Designing a minibinder against a DUF896 protein

How can one small protein satisfy a surface that is oily, charged and edged with exposed backbone? This site, on a DUF896 domain-containing protein from Limosilactobacillus, has a helix that mixes aromatic rings with arginines, followed by a short strand and a polar loop. A binder has to cover the rings while accommodating the charges and hydrogen-bonding groups beside them.

Target sequence: MEKENEQDKLLKRINELAKKNKAEGLTADEKKEREQLRQQYLANFRAAFRSNLEHTKFYNQEGKEVTPEKLRQAQRKSGLRKD

Starting binder, 94 residues: GEEEKEEEFEKLLPDVLEDVSDYAKEVAKRLIEEGFDKLIIEIKIPLRRDGNGKPEYITITAPVKFDPNDLKDAIKKIAKSLLKAFLEAKKAAQ

Predicted starting complex, target first:
């Protein structure tokens, strides 16, 4: 059996439930499962997003950095930002 | 396929936008205060090391244009563009 990453598995199952819901509706257990999967997908997205924010910079159109201060502080604590 | 994944993400988008809106708001307010109507998002993604052990990364650059007279619209556009750039960066980093 091939392994898929967790995020792909979650999205695949969410899509299956969405198709079933449109065709015939969901049972109470399936409605609960969809909400749990949706919350897990969102939590995984937030975790990955935070990790990538430590490598993200924001610039104005003159090339001056305007990265939010909260993000700069997180980058300093992780050692990725030295100023 | 990939479009179905994006459609399901769109249904989750209101919750995700709420989560990122603080960053988008701070950036939008600062840019508007300084007289700008564009933002450049730069995301650097570390690649897996090759046989030489050298770290390499991919840089994703996403320009965003917004209406400096409509803070709420600017926040939405910046937040959406940040999320799209992040999703593009994740795909590139597979």
């Amino acid at each position: 059996m091939e392994k898929e990453n967790e995020q792909d598995k979650l999205l695949k199952r969410i899509n299956e439930l969405a198709k079933k819901n449109k065709a015939e509706g969901l049972t109470a257990d399936e409605k609960k499962e969809r909400e749990q999967l949706r919350q897990q997908y969102l939590a995984n997205f937030r975790a990955a997003f935070r990790s990538n924010l430590e490598h993200t910079k924001f610039y104005n159109q003159e090339g001056k950095e305007v990265t939010p201060e909260k993000l700069r502080q997180a980058q300093r604590k992780s050692g990725l930002r030295k100023d | 396929g990939e479009e179905e994944k994006e459609e399901e993400f769109e249904k989750l988008l209101p919750d995700v936008l709420e989560d990122v809106s603080d960053y988008a708001k701070e950036v939008a307010k600062r840019l508007i205060e300084e007289g700008f109507d564009k933002l450049i998002i730069e995301i650097k993604i570390p690649l897996r090391r090759d046989g030489n052990g050298k770290p390499e990364y991919i840089t994703i650059t996403a320009p965003v244009k917004f209406d400096p007279n409509d803070l709420k619209d600017a926040i939405k556009k910046i937040a959406k563009s940040l999320l799209k750039a992040f999703l593009e960066a994740k795909k590139a980093a597979q």

All structures and binding effects here are computed estimates, untested by experiment.

At the start, the binder's helices cover target Phe45 and Phe49, and its first strand pairs with target His55, Lys57 and Tyr59. Each trial mutates the parent sequence, meaning the best binder so far, and is compared with it. Mutations carry forward only when the variant becomes the new parent.

1. Might Asp15 to Ala with Phe86 to His make this a weaker binder? Not weaker; it is predicted to be stronger, and becomes the parent sequence. In the first helix, Asp15 only grazes target Leu42 and Arg46, whereas Ala15 rests against Arg46. In the second helix, His86 keeps the old ring's contacts with target Phe45, Ala48, Phe49 and Asn52, and adds a hydrogen bond to Asn52. A polar ring plausibly suits this border between oily and polar surface, though either mutation could supply the gain.

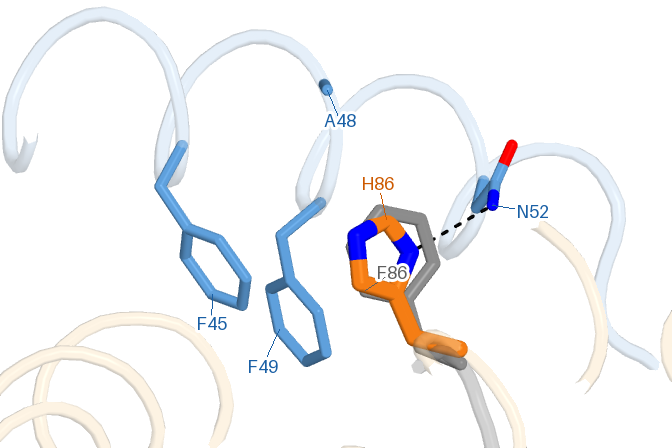
Phe86 to His beside target Phe45, Ala48, Phe49 and Asn52, with the old side chain gray, the new one orange and target residues blue. Throughout, dashed lines are the polar contacts of just the one model drawn; the text counts only contacts that most of the models share.

2. Which direction does affinity move with Val16 to Leu and His86 to Phe? Downward, by prediction. Phenylalanine touches the same target residues but cannot make histidine's hydrogen bond to Asn52. In the first helix, the longer Leu16 trades target Phe49 for Phe45, and the salt bridge from binder Glu18 to target Arg46 disappears. The result fits a preference for His86 without isolating it.

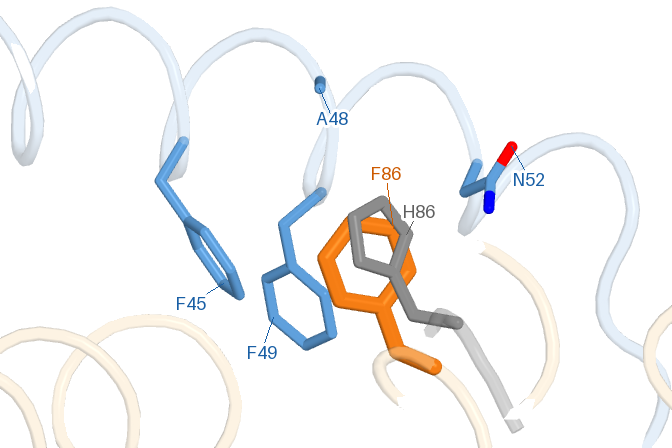
His86 to Phe, with target Phe45, Ala48, Phe49 and Asn52.

3. Do Ala15 to Val, Leu31 to Ser and Glu34 to Met weaken binding? Yes, predicted binding falls sharply. Val15 still meets target Arg46. Farther along the first helix, Leu31 covers target Asn60 and Val66, while the small, polar serine hardly reaches Val66. Met34 picks up Val66, but the backbone hydrogen bonds from binder Asp37 and Lys38 to target Gln61 vanish. A looser hold on the target's loop may be responsible.

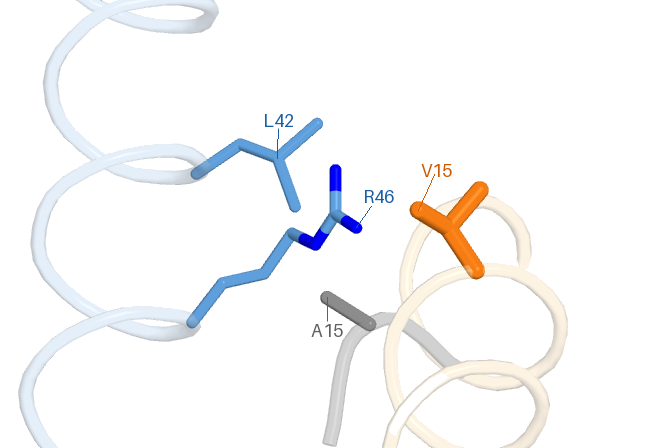
Ala15 to Val, with target Leu42 and Arg46.

4. Is the variant with Leu12 to Phe, Glu18 to Met and Phe36 to Leu an improvement or a regression? A large predicted regression. The binder shifts, and the bulkier residue 12 in its first helix leaves target Phe45 for Ile14, Arg38 and Tyr41. Neutral Met18 gives up the salt bridge to target Arg46. In the binder's loop, Leu36 keeps target Asn60 but loses Gln61 and Glu62. With so much moving, the cause cannot be singled out.

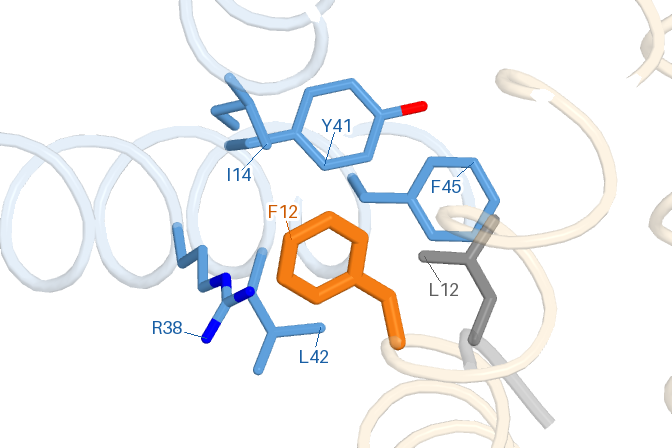
Leu12 to Phe, with target Ile14, Arg38, Tyr41, Leu42 and Phe45.

5. Would Ala15 to Leu with Asp37 to Gln make a weaker binder? Yes, the prediction is weaker. Leu15 lies against target Leu42 instead of Arg46, and loop residue 37 loses its backbone hydrogen bond to target Gln61. The binder repositions, breaking the salt bridge from its Glu18 to target Arg46. Leucine may be too large to preserve the fit that alanine allows.

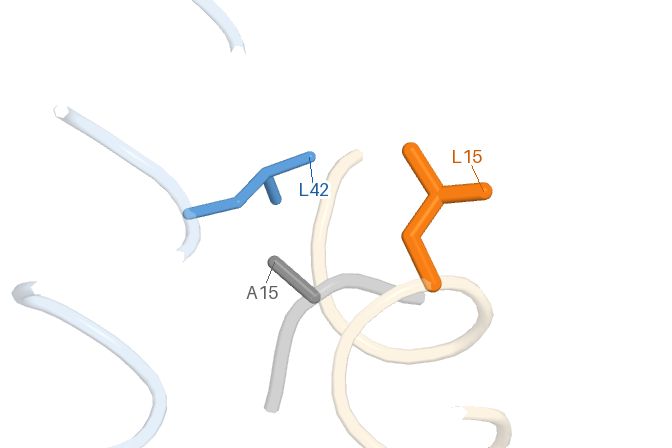
Ala15 to Leu near target Leu42, with the old binder overlaid on the new pose.

6. Where does affinity go with Phe36 to Gln and Lys44 to Ala? Nowhere; the estimate stays about level, so the parent sequence stands. Gln36 replaces the ring's broad contact with the target loop by touching Asn60 and hydrogen bonding to the Gln61 backbone, perhaps offsetting the bonds that binder residues 37 and 38 lose. In the strand, Ala44 still touches target Leu80 and pairs with His55, a backbone interaction that needs no lysine.

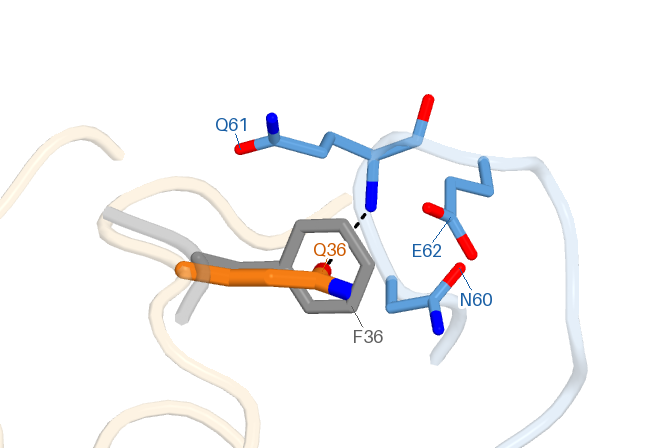
Phe36 to Gln, with target Asn60, Gln61 and Glu62.

7. Do Glu18 to Asp and Ile43 to Asn weaken binding? No, modeled binding looks essentially unaffected. The shorter Asp18 keeps the charge but loses the salt bridge to target Arg46. In the strand, Ile43 rests on target Thr56, while Asn43 only brushes it and His55. Neither original contact appears essential here.

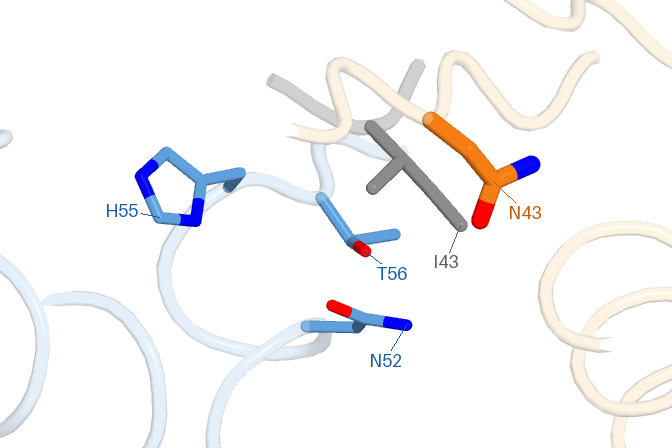
Ile43 to Asn, with target Asn52, His55 and Thr56.

8. Are Asp19 to Ile, Val20 to Ala and Phe36 to Lys together an improvement or a regression? A predicted improvement, giving a new parent sequence. In the first helix, residue 19 surrenders salt bridges to target Arg46 and Arg50, and isoleucine instead nestles against both arginines and Phe49. Arginine has a hydrocarbon stem, so an oily partner can suit it. The smaller Ala20 keeps target Phe49 but releases Leu53, and binder Ala15 and Val16 now reach target Phe45. Lys36 touches target Gln61 and forms a salt bridge with Glu62. Closer helix packing and the new charge pair may both contribute.

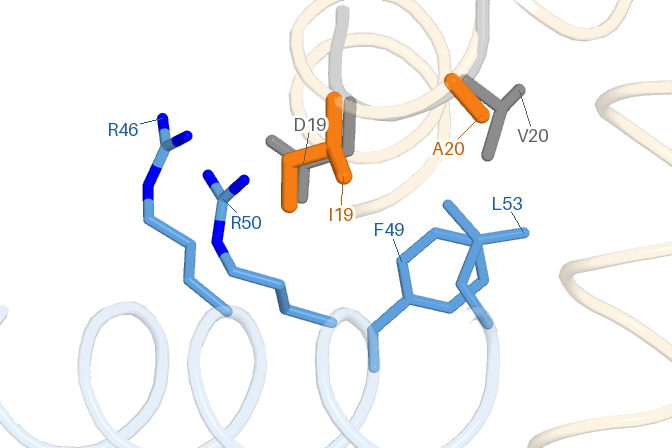
Asp19 to Ile and Val20 to Ala, with target Arg46, Phe49, Arg50 and Leu53.

9. Might Lys36 to Ile with Ile43 to Thr make this a weaker binder? Yes, much weaker in the prediction. Ile36 abandons target Gln61 and the Glu62 salt bridge for Val66, and Thr43 makes only glancing contact with target Asn52 and Thr56. The binder shifts, taking its Leu12 and Ala15 off target Phe45. Since position 43 tolerates asparagine, suspicion leans toward Ile36, though threonine is not cleared.

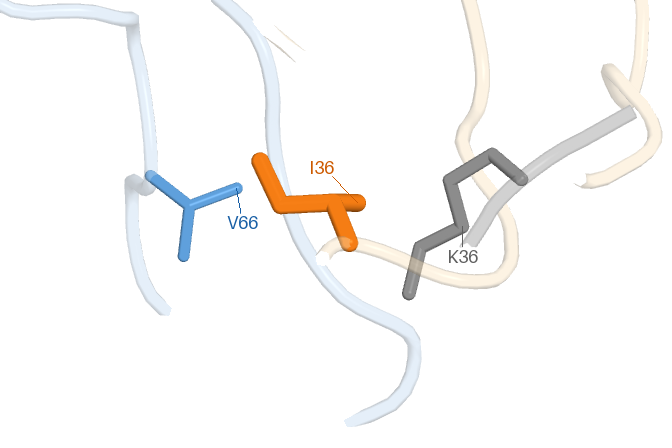
Lys36 to Ile near target Val66, with the old binder overlaid on the new pose.

10. Which way does affinity move with Glu4 to Leu and Lys91 to Arg? Upward, by prediction, and this variant becomes the parent sequence. In the binder's N-terminal loop, Glu4 scarcely meets target Asn15, whereas Leu4 settles against the hydrophobic pair Leu11 and Tyr41. Binder Glu2 also gains contact with target Leu11 and Lys12 and a hydrogen bond to Asn15. Residue 91, in the second helix, has no lasting target contact in either form, so an anchored N-terminus is the likelier explanation.

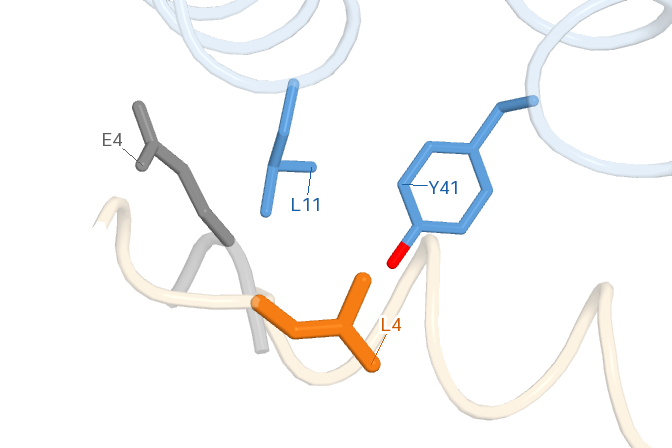
Glu4 to Leu near target Leu11 and Tyr41, with the old binder overlaid on the new pose.

11. Do Lys5 to Glu, Ala15 to Leu and Lys36 to Leu weaken binding? Yes, the modeled loss is large. Residue 5, in the N-terminal loop, expands from touching target Asn15 to a backbone hydrogen bond with it, contact with Ala18 and a salt bridge to Lys19. But Leu15 again exchanges target Arg46 for Leu42, Leu36 lets go of the target loop, and the binder shifts. These losses seem to outweigh the added contacts.

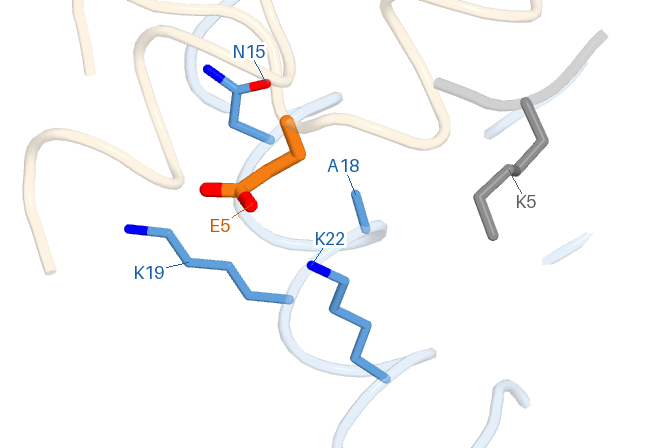
Lys5 to Glu near target Asn15, Ala18, Lys19 and Lys22, with the old binder overlaid on the new pose.

12. Is Glu2 to Val with Lys38 to Glu an improvement or a regression? Neither; it is predicted to perform on par. Val2 loses the hydrogen bond to target Asn15, keeps Leu11 and Lys12, and reaches Asp8. At the start of the strand, residue 38 still touches target Gln61 despite its reversed charge, and adds a backbone hydrogen bond to it. Neither position seems to demand a particular charge.

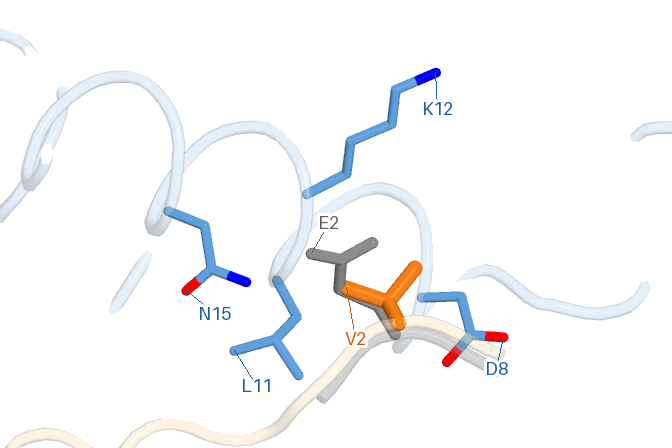
Glu2 to Val, with target Asp8, Leu11, Lys12 and Asn15.

13. Would Arg30 to Asp with Ile43 to Gln make a weaker binder? Not weaker, just about equivalent in the prediction. Arg30, in the first helix, touches target Val66 but sits near the like charges of Lys64 and Arg72. Aspartate removes both the repulsion and the contact, effects that may cancel. Gln43 stays on target Thr56 and adds a hydrogen bond to it, without evident net benefit.

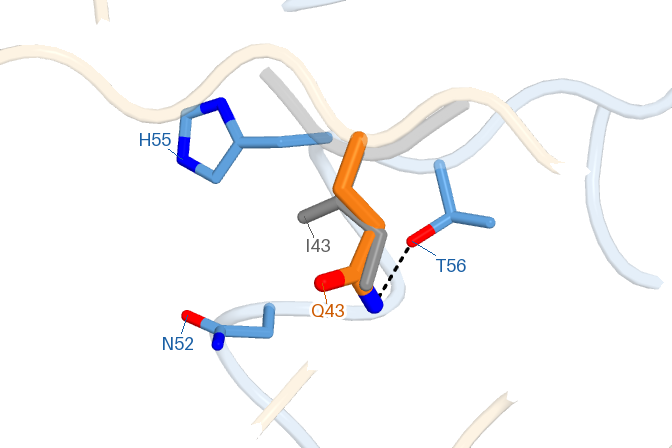
Ile43 to Gln, with target Asn52, His55 and Thr56.

14. Which direction does affinity take with Ile43 to Leu and Arg48 to Asn? Neither; the computed affinity roughly stays put. Leu43 moves from target Thr56 to Asn52 and His55, apparently an even trade. Residue 48, in a binder loop, does not consistently touch the target before or after.

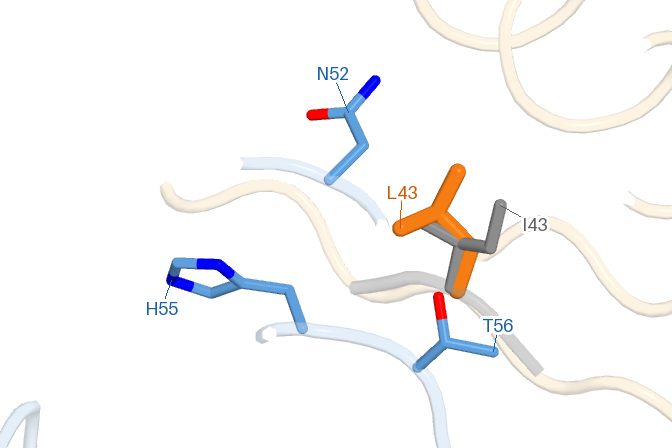
Ile43 to Leu, with target Asn52, His55 and Thr56.

15. Do Glu42 to Ile and Arg48 to Tyr weaken binding? No, predicted binding is little changed. Isoleucine cannot make glutamate's hydrogen bond to target Tyr59, but it still lies against that ring and keeps the backbone pairing with Lys57. Tyr48, like the arginine, finds no stable partner. The strand's hold probably depends more on its backbone than on this side chain.

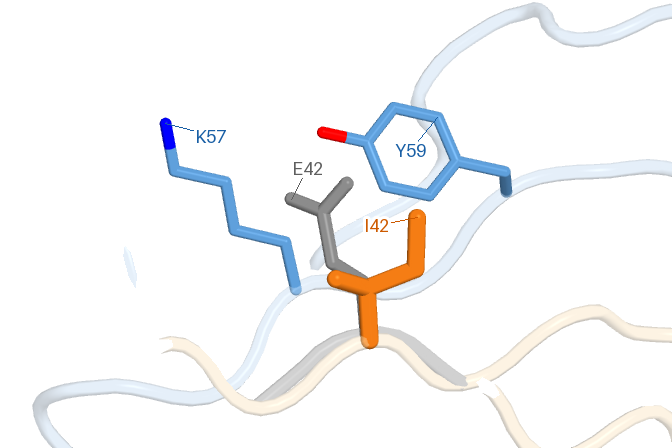
Glu42 to Ile, with target Lys57 and Tyr59.

16. Are Glu7 to Val, Ala15 to Gly and Ala20 to Glu together an improvement or a regression? A steep predicted regression. Val7 forfeits the salt bridge to target Arg38. Gly15 loses target Arg46 and only skims Leu42, and glycine also tends to destabilize helices. Glu20 still meets target Phe49, but puts a charge against an oily ring. Any of these changes to the first helix could be costly.

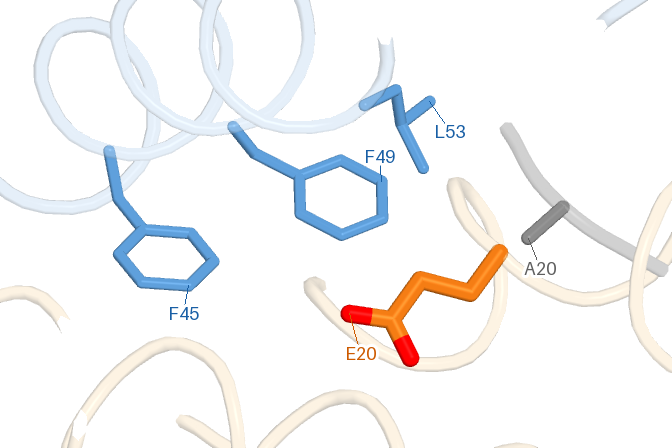
Ala20 to Glu, with target Phe45, Phe49 and Leu53.

17. Might Glu2 to Val with Lys36 to Tyr make this a weaker binder? No, the prediction is roughly equivalent, and the parent sequence stays. Val2 again trades target Asn15 for Asp8. Tyr36 spreads across target Asn60, Gln61 and Glu62, replacing the salt bridge to Glu62 with a hydrogen bond. A positive charge therefore seems optional here.

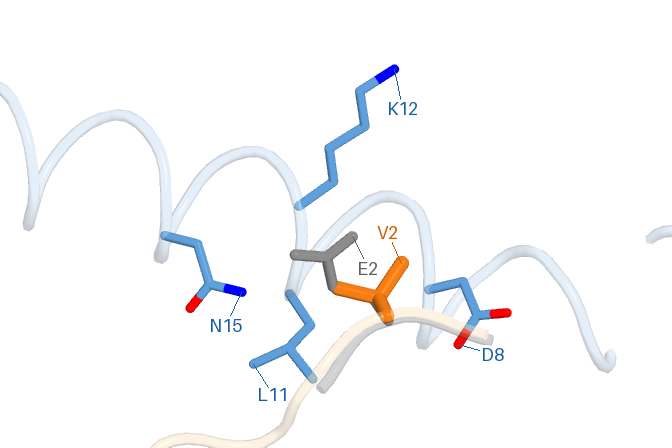
Glu2 to Val, with target Asp8, Leu11, Lys12 and Asn15.

The best design comes from trial 10 and carries Glu4 to Leu, Asp15 to Ala, Asp19 to Ile, Val20 to Ala, Phe36 to Lys, Phe86 to His and Lys91 to Arg. It is predicted to bind far better than the starting design, with a confidently modeled interface.

Final binder: GEELKEEEFEKLLPAVLEIASDYAKEVAKRLIEEGKDKLIIEIKIPLRRDGNGKPEYITITAPVKFDPNDLKDAIKKIAKSLLKAHLEAKRAAQ

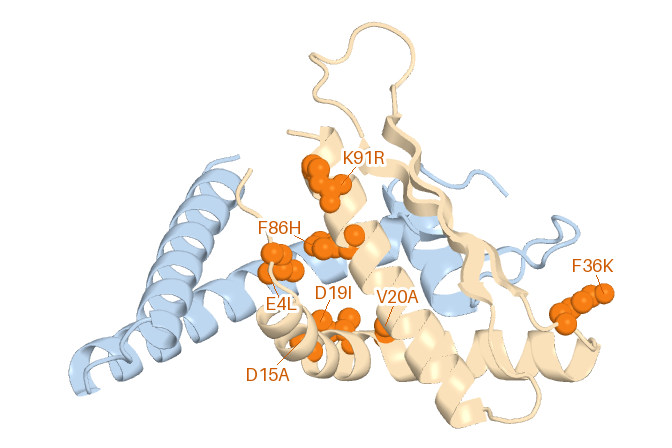
The final complex, with the target pale blue, the binder pale orange and side chains that differ from the start as orange spheres.

What does this target want from a binder? Every trial combines mutations, so preferences at single positions are inferences. The predictions favor hydrophobic cover for target Phe45 and Phe49 from binder Leu12, Val16, Ile19, Ala20, Leu82 and Leu83, with alanine at 15 against target Arg46 and a hydrogen-bonding ring, His86, beside target Asn52. They also favor Leu4 against target Leu11 and Tyr41, with binder Glu7 and Glu8 pairing with target Arg38.

Toward the target's strand and loop, the favored design keeps binder Tyr23, Val27, Leu31, Leu39 and Ile41 on the surface around target Phe58, Val66 and Pro68. Binder residues 40, 42 and 44 pair through their backbones, and side chains from 42 to 44 allow considerable variety. Position 36 does best with a side chain that spans or bonds to the target loop around Gln61 and Glu62, such as lysine, tyrosine, glutamine or phenylalanine.

The predictions argue against valine, leucine or glycine at binder position 15, leucine or isoleucine at 36, and, more tentatively, phenylalanine at 12, serine at 31 and a charge at 20. New contacts bring no expected benefit in variants that also pull binder Leu12 off target Phe45 and Ala15 off target Arg46.